# Designing a minibinder against a Thermanaerovibrio FlgN family protein

Our target was a FlgN family protein from Thermanaerovibrio, with this sequence: MRADPDALKSRVEGLIDQEMAIYSALGGLIDREAQCVSDRDMEGLMEVLKEKQSYISRQEELLDLWREVAVSLGVSGGRESSAFWAAISSKVGERGFNDLVLKVNQVRQMAASLLDREREVQGELESHLSELRAKLIQMRNGRQVIRGYGG

The minibinder started out as: MSERARRLYRRAEEALRDPRVSGNRRRAIIYILIMLLEMEEYGVLDIPDDVYRDILRFLDEGEMTDPAALLRLGSRVFRRIARRRRRR

Computed backbone of the complex, before any changes:
Amino acid sequence: MRADPDALKSRVEGLIDQEMAIYSALGGLIDREAQCVSDRDMEGLMEVLKEKQSYISRQEELLDLWREVAVSLGVSGGRESSAFWAAISSKVGERGFNDLVLKVNQVRQMAASLLDREREVQGELESHLSELRAKLIQMRNGRQVIRGYGG
Amino acid sequence: MSERARRLYRRAEEALRDPRVSGNRRRAIIYILIMLLEMEEYGVLDIPDDVYRDILRFLDEGEMTDPAALLRLGSRVFRRIARRRRRR
């Protein structure tokens, strides 16, 4: 099984392709989330949250498949380690490895873009929350405070 | 703010102060806080027993296993807030 370089290359390409599909779906959800924030559509935000959780769960399953590849290579580190990619390179040869690097770079760029877009939405929401908290503090300063757990 | 809403608000604030909380859990906690503050602004007091327990468990245990309780709260709160905005 692990002696077949073409099978290993195809398996790794398949995992990267699945990851790109997940990231593409999450990108669409982040766009919907940004629109819901702008529209103050709380029901839409909850639906986005539910759908995002589904794709996050799918990615967690994908990490198990990456772990299986590491085991088949006899590598203790995951795909984040240089040892993992050295083992891949050794098995698939220079040409096969260069093909994989192109796909890896594509998925890395998608992930970086996704993180940036996530941070933008998160910042907007945290700014909004900060404004709402300021309103509450001003209301408290104008009245006596009875703690909600006074019993 | 009702006693239940105050407890959820305090627990959500405590959960959000942990700098290690991130991702979808951080987003959900922020949504809970926003809904509770809008409930206070518009005088919406009702939180059903099952929704209250599920949200409290989520805040205590940190698992995002089923957002159905957040959806139920959001639907009820948003509908009440929209009604009150129109009647002002």

Nothing here was measured; every structure and every effect on binding is a prediction.

1. The first mutant made two swaps in the binder, E3→R and R26→Y, and was predicted to bind far worse than the start. E3, on helix 1, had no lasting contact with the target, while R26, on helix 2, formed a salt bridge with target E126. The mutant could not be placed on the target with confidence. Losing that bridge was the likelier cause, but the swaps were not separated.

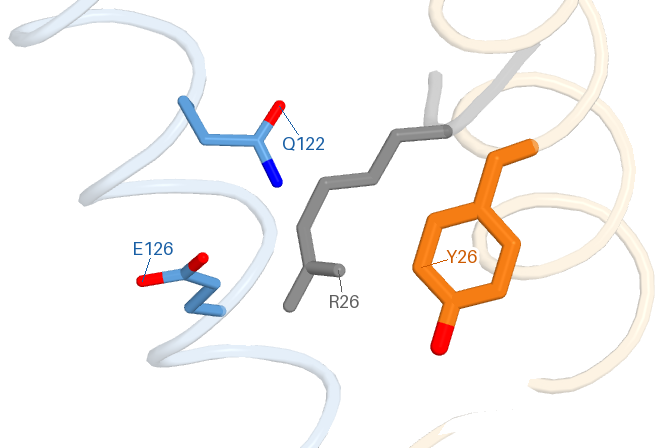
The binder's R26→Y swap near target Q122 and E126, with the old side chain in gray, the new one in orange and target residues in blue. Here and below, any dashes link polar atoms that lie close in one sampled model; the text counts only contacts that most of the models share.

2. Back on the starting design, R27→Y, L37→F, E38→S and L70→H came together, and predicted affinity was lower. Binder R27 had formed salt bridges with target E33 and E118; tyrosine hydrogen-bonded to both but carried no charge. Serine gave up the bridge from binder E38 to target R40, and binder Y31 lost its hydrogen bond to target E33. The new phenylalanine added contact with target L129, and the histidine stayed against target M46. The lost charge pairs may have outweighed the added packing.

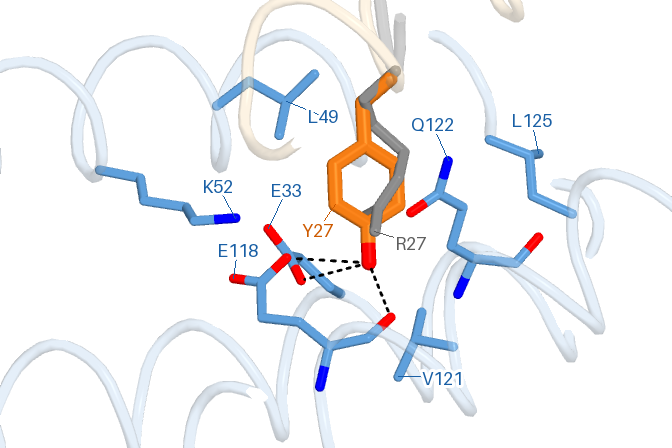
Binder swap R27→Y among target E33, L49, K52, E118, V121, Q122 and L125.

3. A single swap on helix 2, I30→L, had a positive predicted effect, and this mutant became the running best. Isoleucine had rested against target E126 and L129, whereas leucine only grazed them and Q122. Elsewhere, binder E38 gained a hydrogen bond to target H128, and binder E41 settled against target K135. The contacts at position 30 did not explain the gain, which may have been indirect.

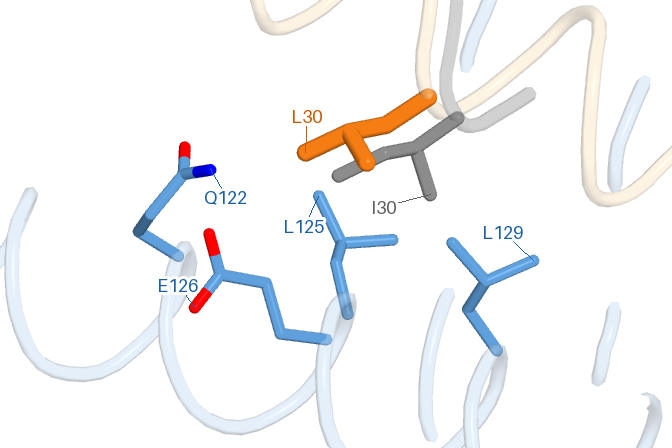
Binder swap I30→L beside target Q122, L125, E126 and L129.

4. At the same position, L30→T left predicted affinity about the same. Threonine offers both a hydroxyl and a methyl group, and here it hydrogen-bonded to target Q122 and leaned on target L125. Some packing appeared elsewhere, while binder N24 lost touch with target L49. These changes seemed to balance, and the running best kept leucine.

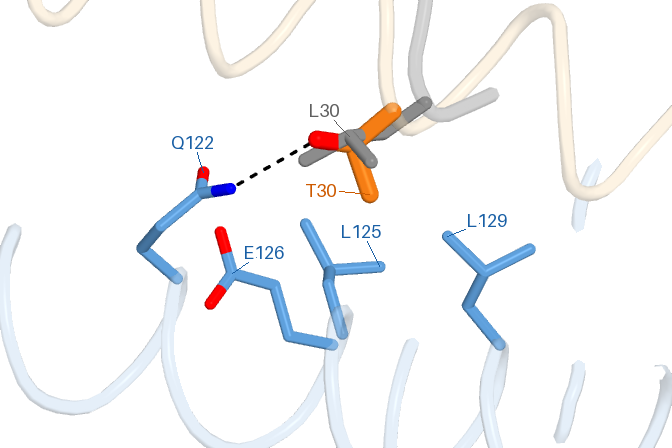
Binder swap L30→T beside target Q122, L125, E126 and L129.

5. Next came L37→F with L71→F, a pair that was expected to reduce affinity. On helix 2, binder F37 kept leucine's contacts with target L132, R133 and L136 and added L129. On helix 4, binder F71 met only target M46, where leucine had also reached L49 and K50. Either the narrower contact at 71 or the extra bulk at 37 could have been responsible, and neither swap was kept.

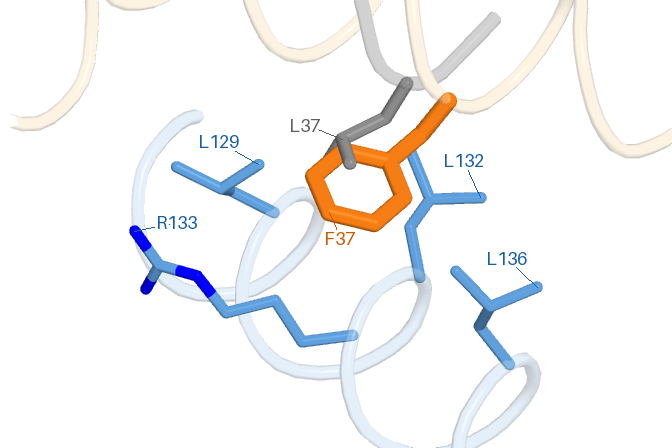
Binder swap L37→F facing target L129, L132, R133 and L136.

6. With E38→V alone, the binder was predicted to bind worse. This helix 2 glutamate had made a salt bridge with target R40, hydrogen-bonded to target H128 and lain against target L132. Valine, short and nonpolar, merely brushed L132, and a bridge between binder R79 and target E43 also disappeared. The site appeared to suit a longer, polar side chain, and glutamate stayed.

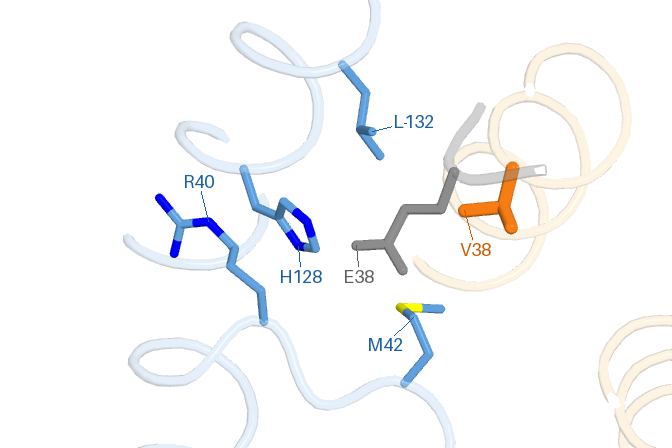
Binder swap E38→V with target R40, M42, H128 and L132.

7. Combining N24→Q with L30→T was expected to enhance affinity, and both swaps entered the running best. Binder N24 had hydrogen-bonded to target Q53 and touched L49 and I56. Glutamine, one carbon longer, kept I56 and hydrogen-bonded to target K52 instead. Binder T30 again engaged target Q122 and L125, although binder E38 lost its bond to target H128. Since threonine alone had made little difference, the gain pointed to glutamine, either by itself or in partnership with it.

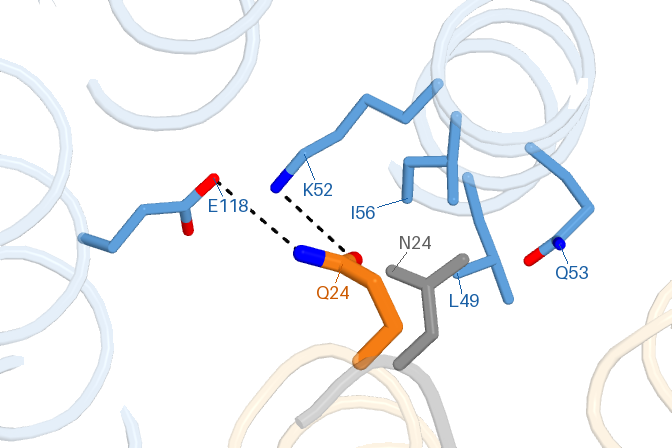
Binder swap N24→Q near target L49, K52, Q53, I56 and E118.

8. The mutant with R26→E and P67→W was predicted to bind about as well as the running best. Glutamate turned the salt bridge with target E126 into a close approach of like charges. In a binder loop, tryptophan lay against target L49 and Q53 and hydrogen-bonded to the latter, where proline had only skimmed L49. A loss and a gain may have cancelled, and both swaps were set aside.

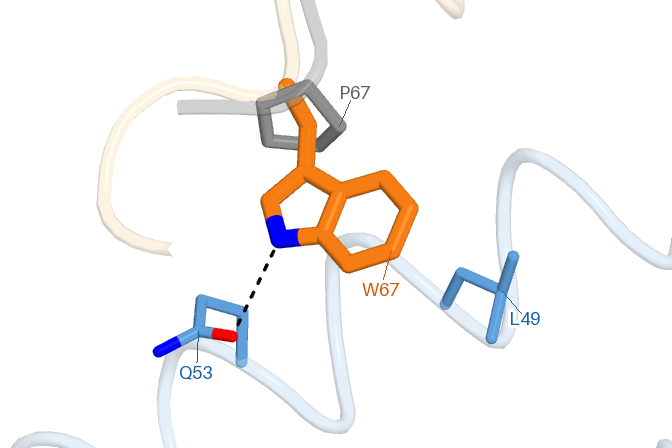
Binder swap P67→W next to target L49 and Q53.

9. For L71→Y, the predicted effect was roughly neutral. Tyrosine preserved leucine's contact with target M46 and extended to target E47, forming a hydrogen bond there. Such a bond may earn little when both partners can also bond to water. The running best was unchanged.

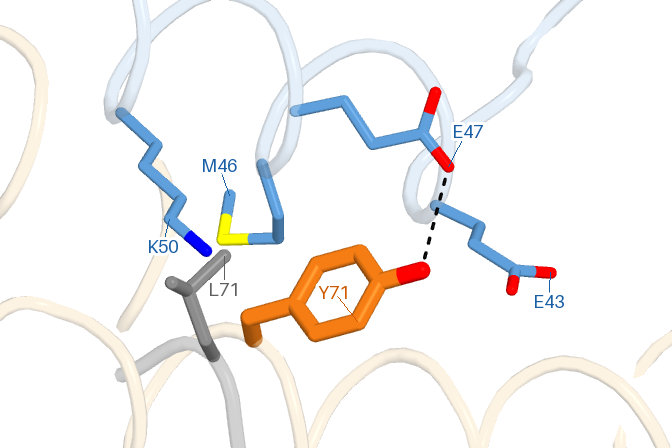
Binder swap L71→Y with target E43, M46, E47 and K50.

10. Taken together, Y9→W, Y31→H, I34→F and L37→E were expected to hurt, and none was kept. Tryptophan dropped the hydrogen bond from binder Y9 to target R133. Histidine preserved tyrosine's bond to target E33, and phenylalanine added contact with target V37. Binder L37 had spanned target L129, L132, R133 and L136, but glutamate reached only L132. Putting a charge on that leucine-rich patch was a plausible cost, though not one tested alone.

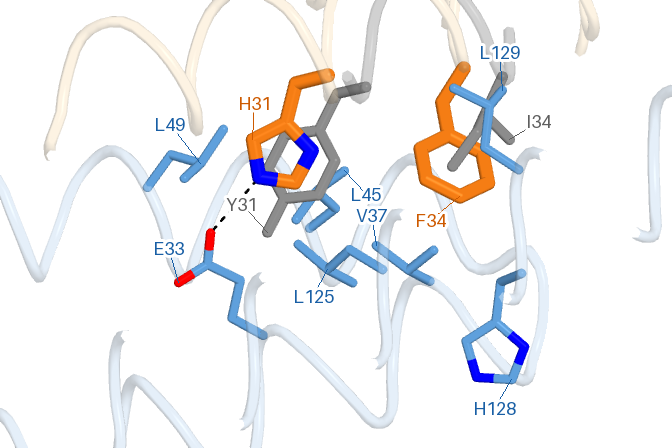
Binder swaps Y31→H and I34→F among target E33, V37, L45, L49, L125, H128 and L129.

11. The next mutant carried M35→L, P67→L, L71→Y and S75→R. Its predicted affinity was higher, and it became the running best. Binder Y71 lay along target M46, E47 and K50, hydrogen-bonding to E47, where leucine had met only M46. Binder positions 35 and 75 made no persistent contact before or after, and position 67 still just grazed target L49. Recall that tyrosine alone had been neutral: the other swaps seemed to matter, but the contacts did not show how.

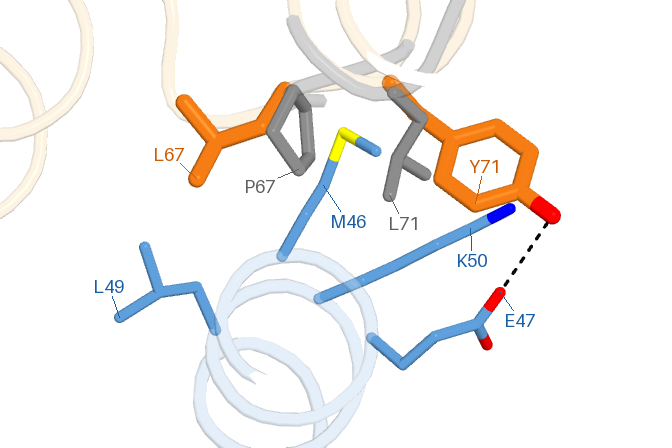
Binder swaps L71→Y and P67→L near target M46, E47, L49 and K50.

12. On that new background, Y31→W was expected neither to help nor to hurt. Like tyrosine, tryptophan hydrogen-bonded to the backbone of target M42 and nestled against M42, L45 and M46. It lost target L49, while binder R75 picked up a salt bridge with target E47. The site apparently accepted either large aromatic donor, and the running best kept tyrosine.

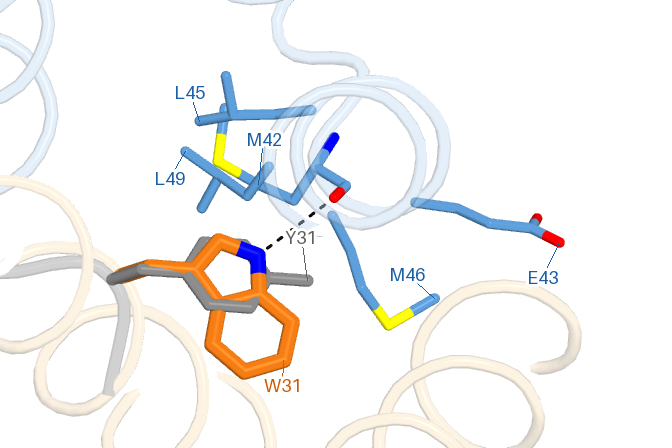
Binder swap Y31→W facing target M42, E43, L45, M46 and L49.

13. The predicted effect of G74→M, on helix 4, was negative. Glycine had scarcely reached target M46; methionine pressed against it, but binder Y31 lost its own contact with that residue. The larger side chain may have displaced useful packing instead of filling an empty space. Glycine stayed.

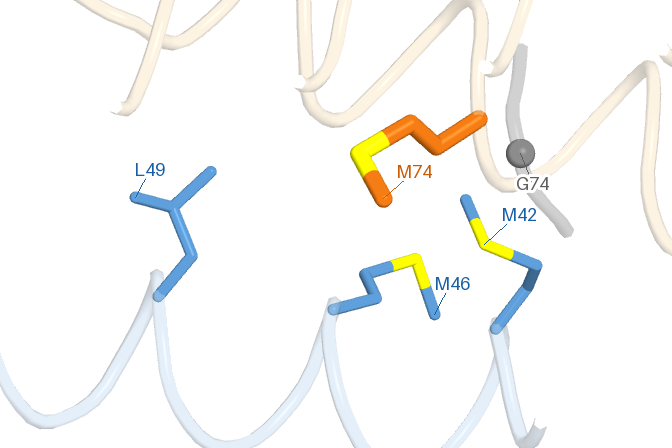
Binder swap G74→M beside target M42, M46 and L49.

14. After Y71→H, predicted affinity was lower, so tyrosine was retained. Histidine still hydrogen-bonded to target E47 but no longer lay against target M46 or K50. Leucine, which touched M46 without any such bond, had earlier matched tyrosine. Together, these results suggested that nonpolar contact mattered more here than the hydrogen bond.

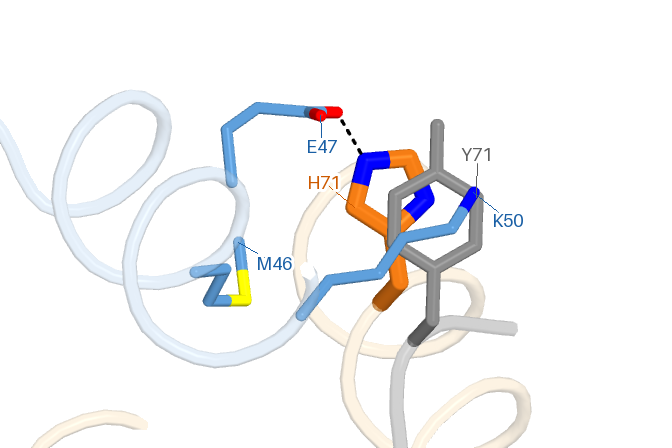
Binder swap Y71→H with target M46, E47 and K50.

15. A mutant combining Q24→R, I55→V, Y71→L and R80→A was predicted to bind far worse and was dropped. The binder shifted on the target. Its R24 hydrogen-bonded to target Q53 instead of K52, its L71 had no stable contact, and its F78 came away from target M42 and E43. Binder position 55, on helix 3, now met target M46 and L49, while position 80 remained out of contact. Disengaging helix 4 probably contributed, but no single swap could be blamed.

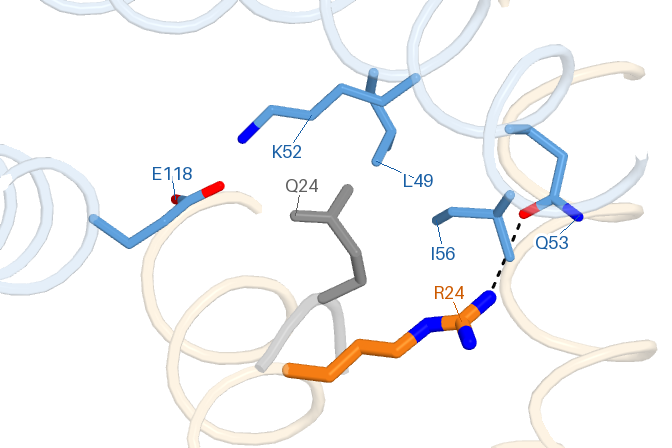
Binder swap Q24→R near target L49, K52, Q53, I56 and E118.

16. The swaps Y9→P, L33→K, E38→D and E41→P were together expected to reduce affinity greatly, and none was carried forward. The prolines removed the hydrogen bond to target R133 and the salt bridge to target K135, and both fell in helices, which proline tends to disrupt. Lysine still touched target L129 but brought a positive charge near target R133. Aspartate, like the glutamate it replaced, made only glancing contacts, and binder R26 lost its bridge to target E126. Several costs may have added up.

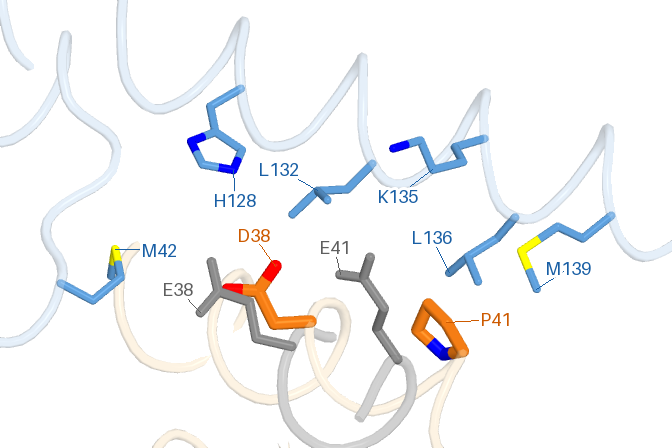
Binder swaps E41→P and E38→D among target M42, H128, L132, K135, L136 and M139.

17. Removing a helix 2 side chain with L33→G made little difference to predicted affinity. Leucine had rested on target L129, which glycine hardly reached, and binder Y9 lost its hydrogen bond to target R133. However, binder L37 took up contact with target L129, perhaps compensating. The running best kept leucine.

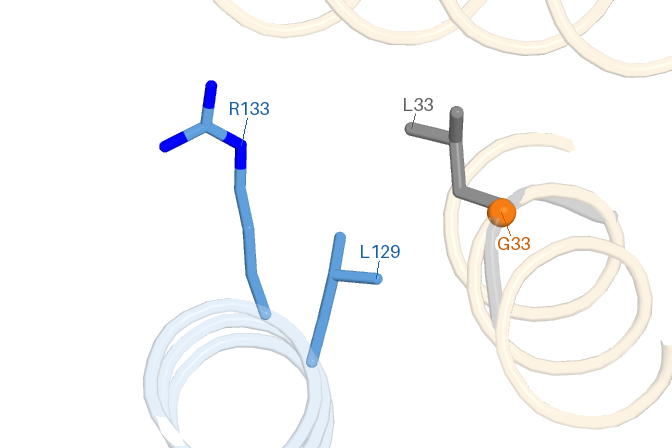
Binder swap L33→G next to target L129 and R133.

18. With Y31→K and R75→H, the binder was predicted to bind worse, and both swaps were discarded. Lysine formed a salt bridge with target E33, traded tyrosine's backbone hydrogen bond at target M42 for one at L45, and touched target L125 in place of L49. Histidine brushed target E43, where arginine had made no regular contact. The new bridge may not have repaid the loss of an aromatic ring among nonpolar residues, though position 75 could also have contributed.

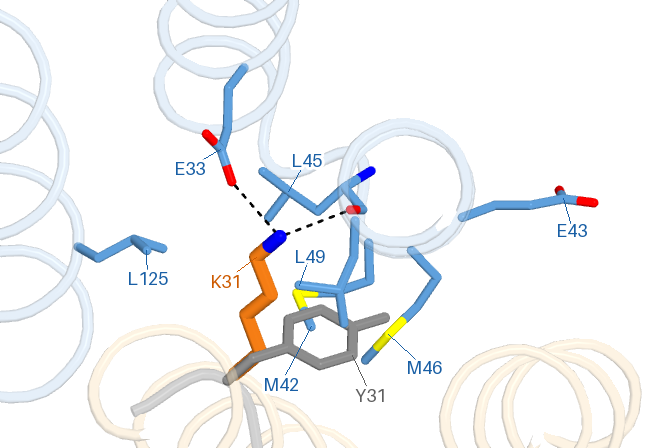
Binder swap Y31→K among target E33, M42, E43, L45, M46, L49 and L125.

19. On its own, E40→Q was expected to hurt. Binder E40, on helix 2, had formed a salt bridge with target R140; glutamine lost it and lay against target L136 instead. Because the two side chains are nearly the same size, the missing charge was the likely reason. Glutamate stayed.

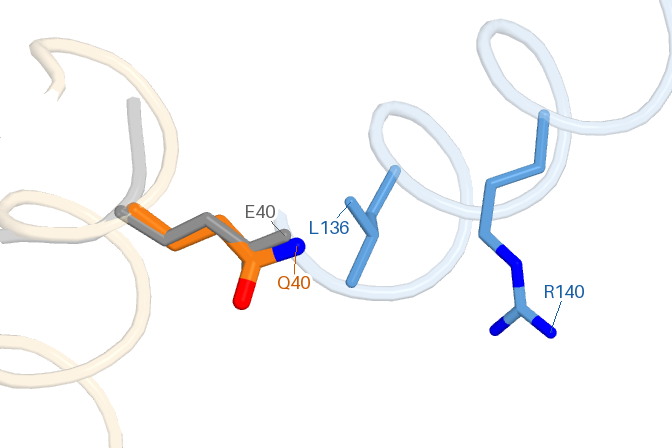
Binder swap E40→Q beside target L136 and R140.

The best design overall was mutant 11, which was predicted to bind far better than the start and had a confidently modelled interface. It carried N24→Q, I30→T (by way of leucine), M35→L, P67→L, L71→Y and S75→R.

Its sequence was: MSERARRLYRRAEEALRDPRVSGQRRRAITYILILLLEMEEYGVLDIPDDVYRDILRFLDEGEMTDLAALYRLGRRVFRRIARRRRRR

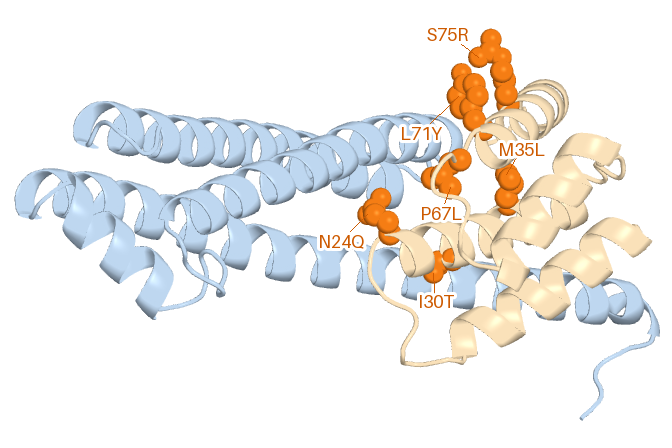
The whole final complex, with the target in pale blue, the binder in pale orange and side chains that differ from the start as orange spheres.

So what did this target want from a binder? The predictions favored a helix with a nonpolar middle and polar partners around it. On binder helix 2, I34 and L37 covered the target's hydrophobic stretch from L125 to L136, while position 31 suited a large aromatic, tyrosine or tryptophan, against target M42, L45 and M46. Helix 4 added support through Y71, on target M46, E47 and K50, and F78, on target M42 and E43. Binder L33 was more dispensable.

Around that core, the predictions favored binder Q24 and T30 together, hydrogen-bonding to target K52 and Q122, along with complementary charges. Binder R26 faced target E126, binder R27 faced target E33 and E118, and binder glutamates 13, 40 and 41 faced target R133, R140 and K135, respectively. Of these charged positions, only 40 was tested alone. Glutamate was also preferred to valine at binder position 38, although its contacts were faint in the final design.

As for what to avoid, single swaps argued against neutralizing binder E40, putting histidine at 71 or crowding 74 with methionine. Combined swaps warned, less specifically, against prolines in the contacting helices and charges at binder positions 31 and 37. Added contacts alone often failed to raise predicted affinity, so each was worth weighing against the packing and charge pairs it displaced.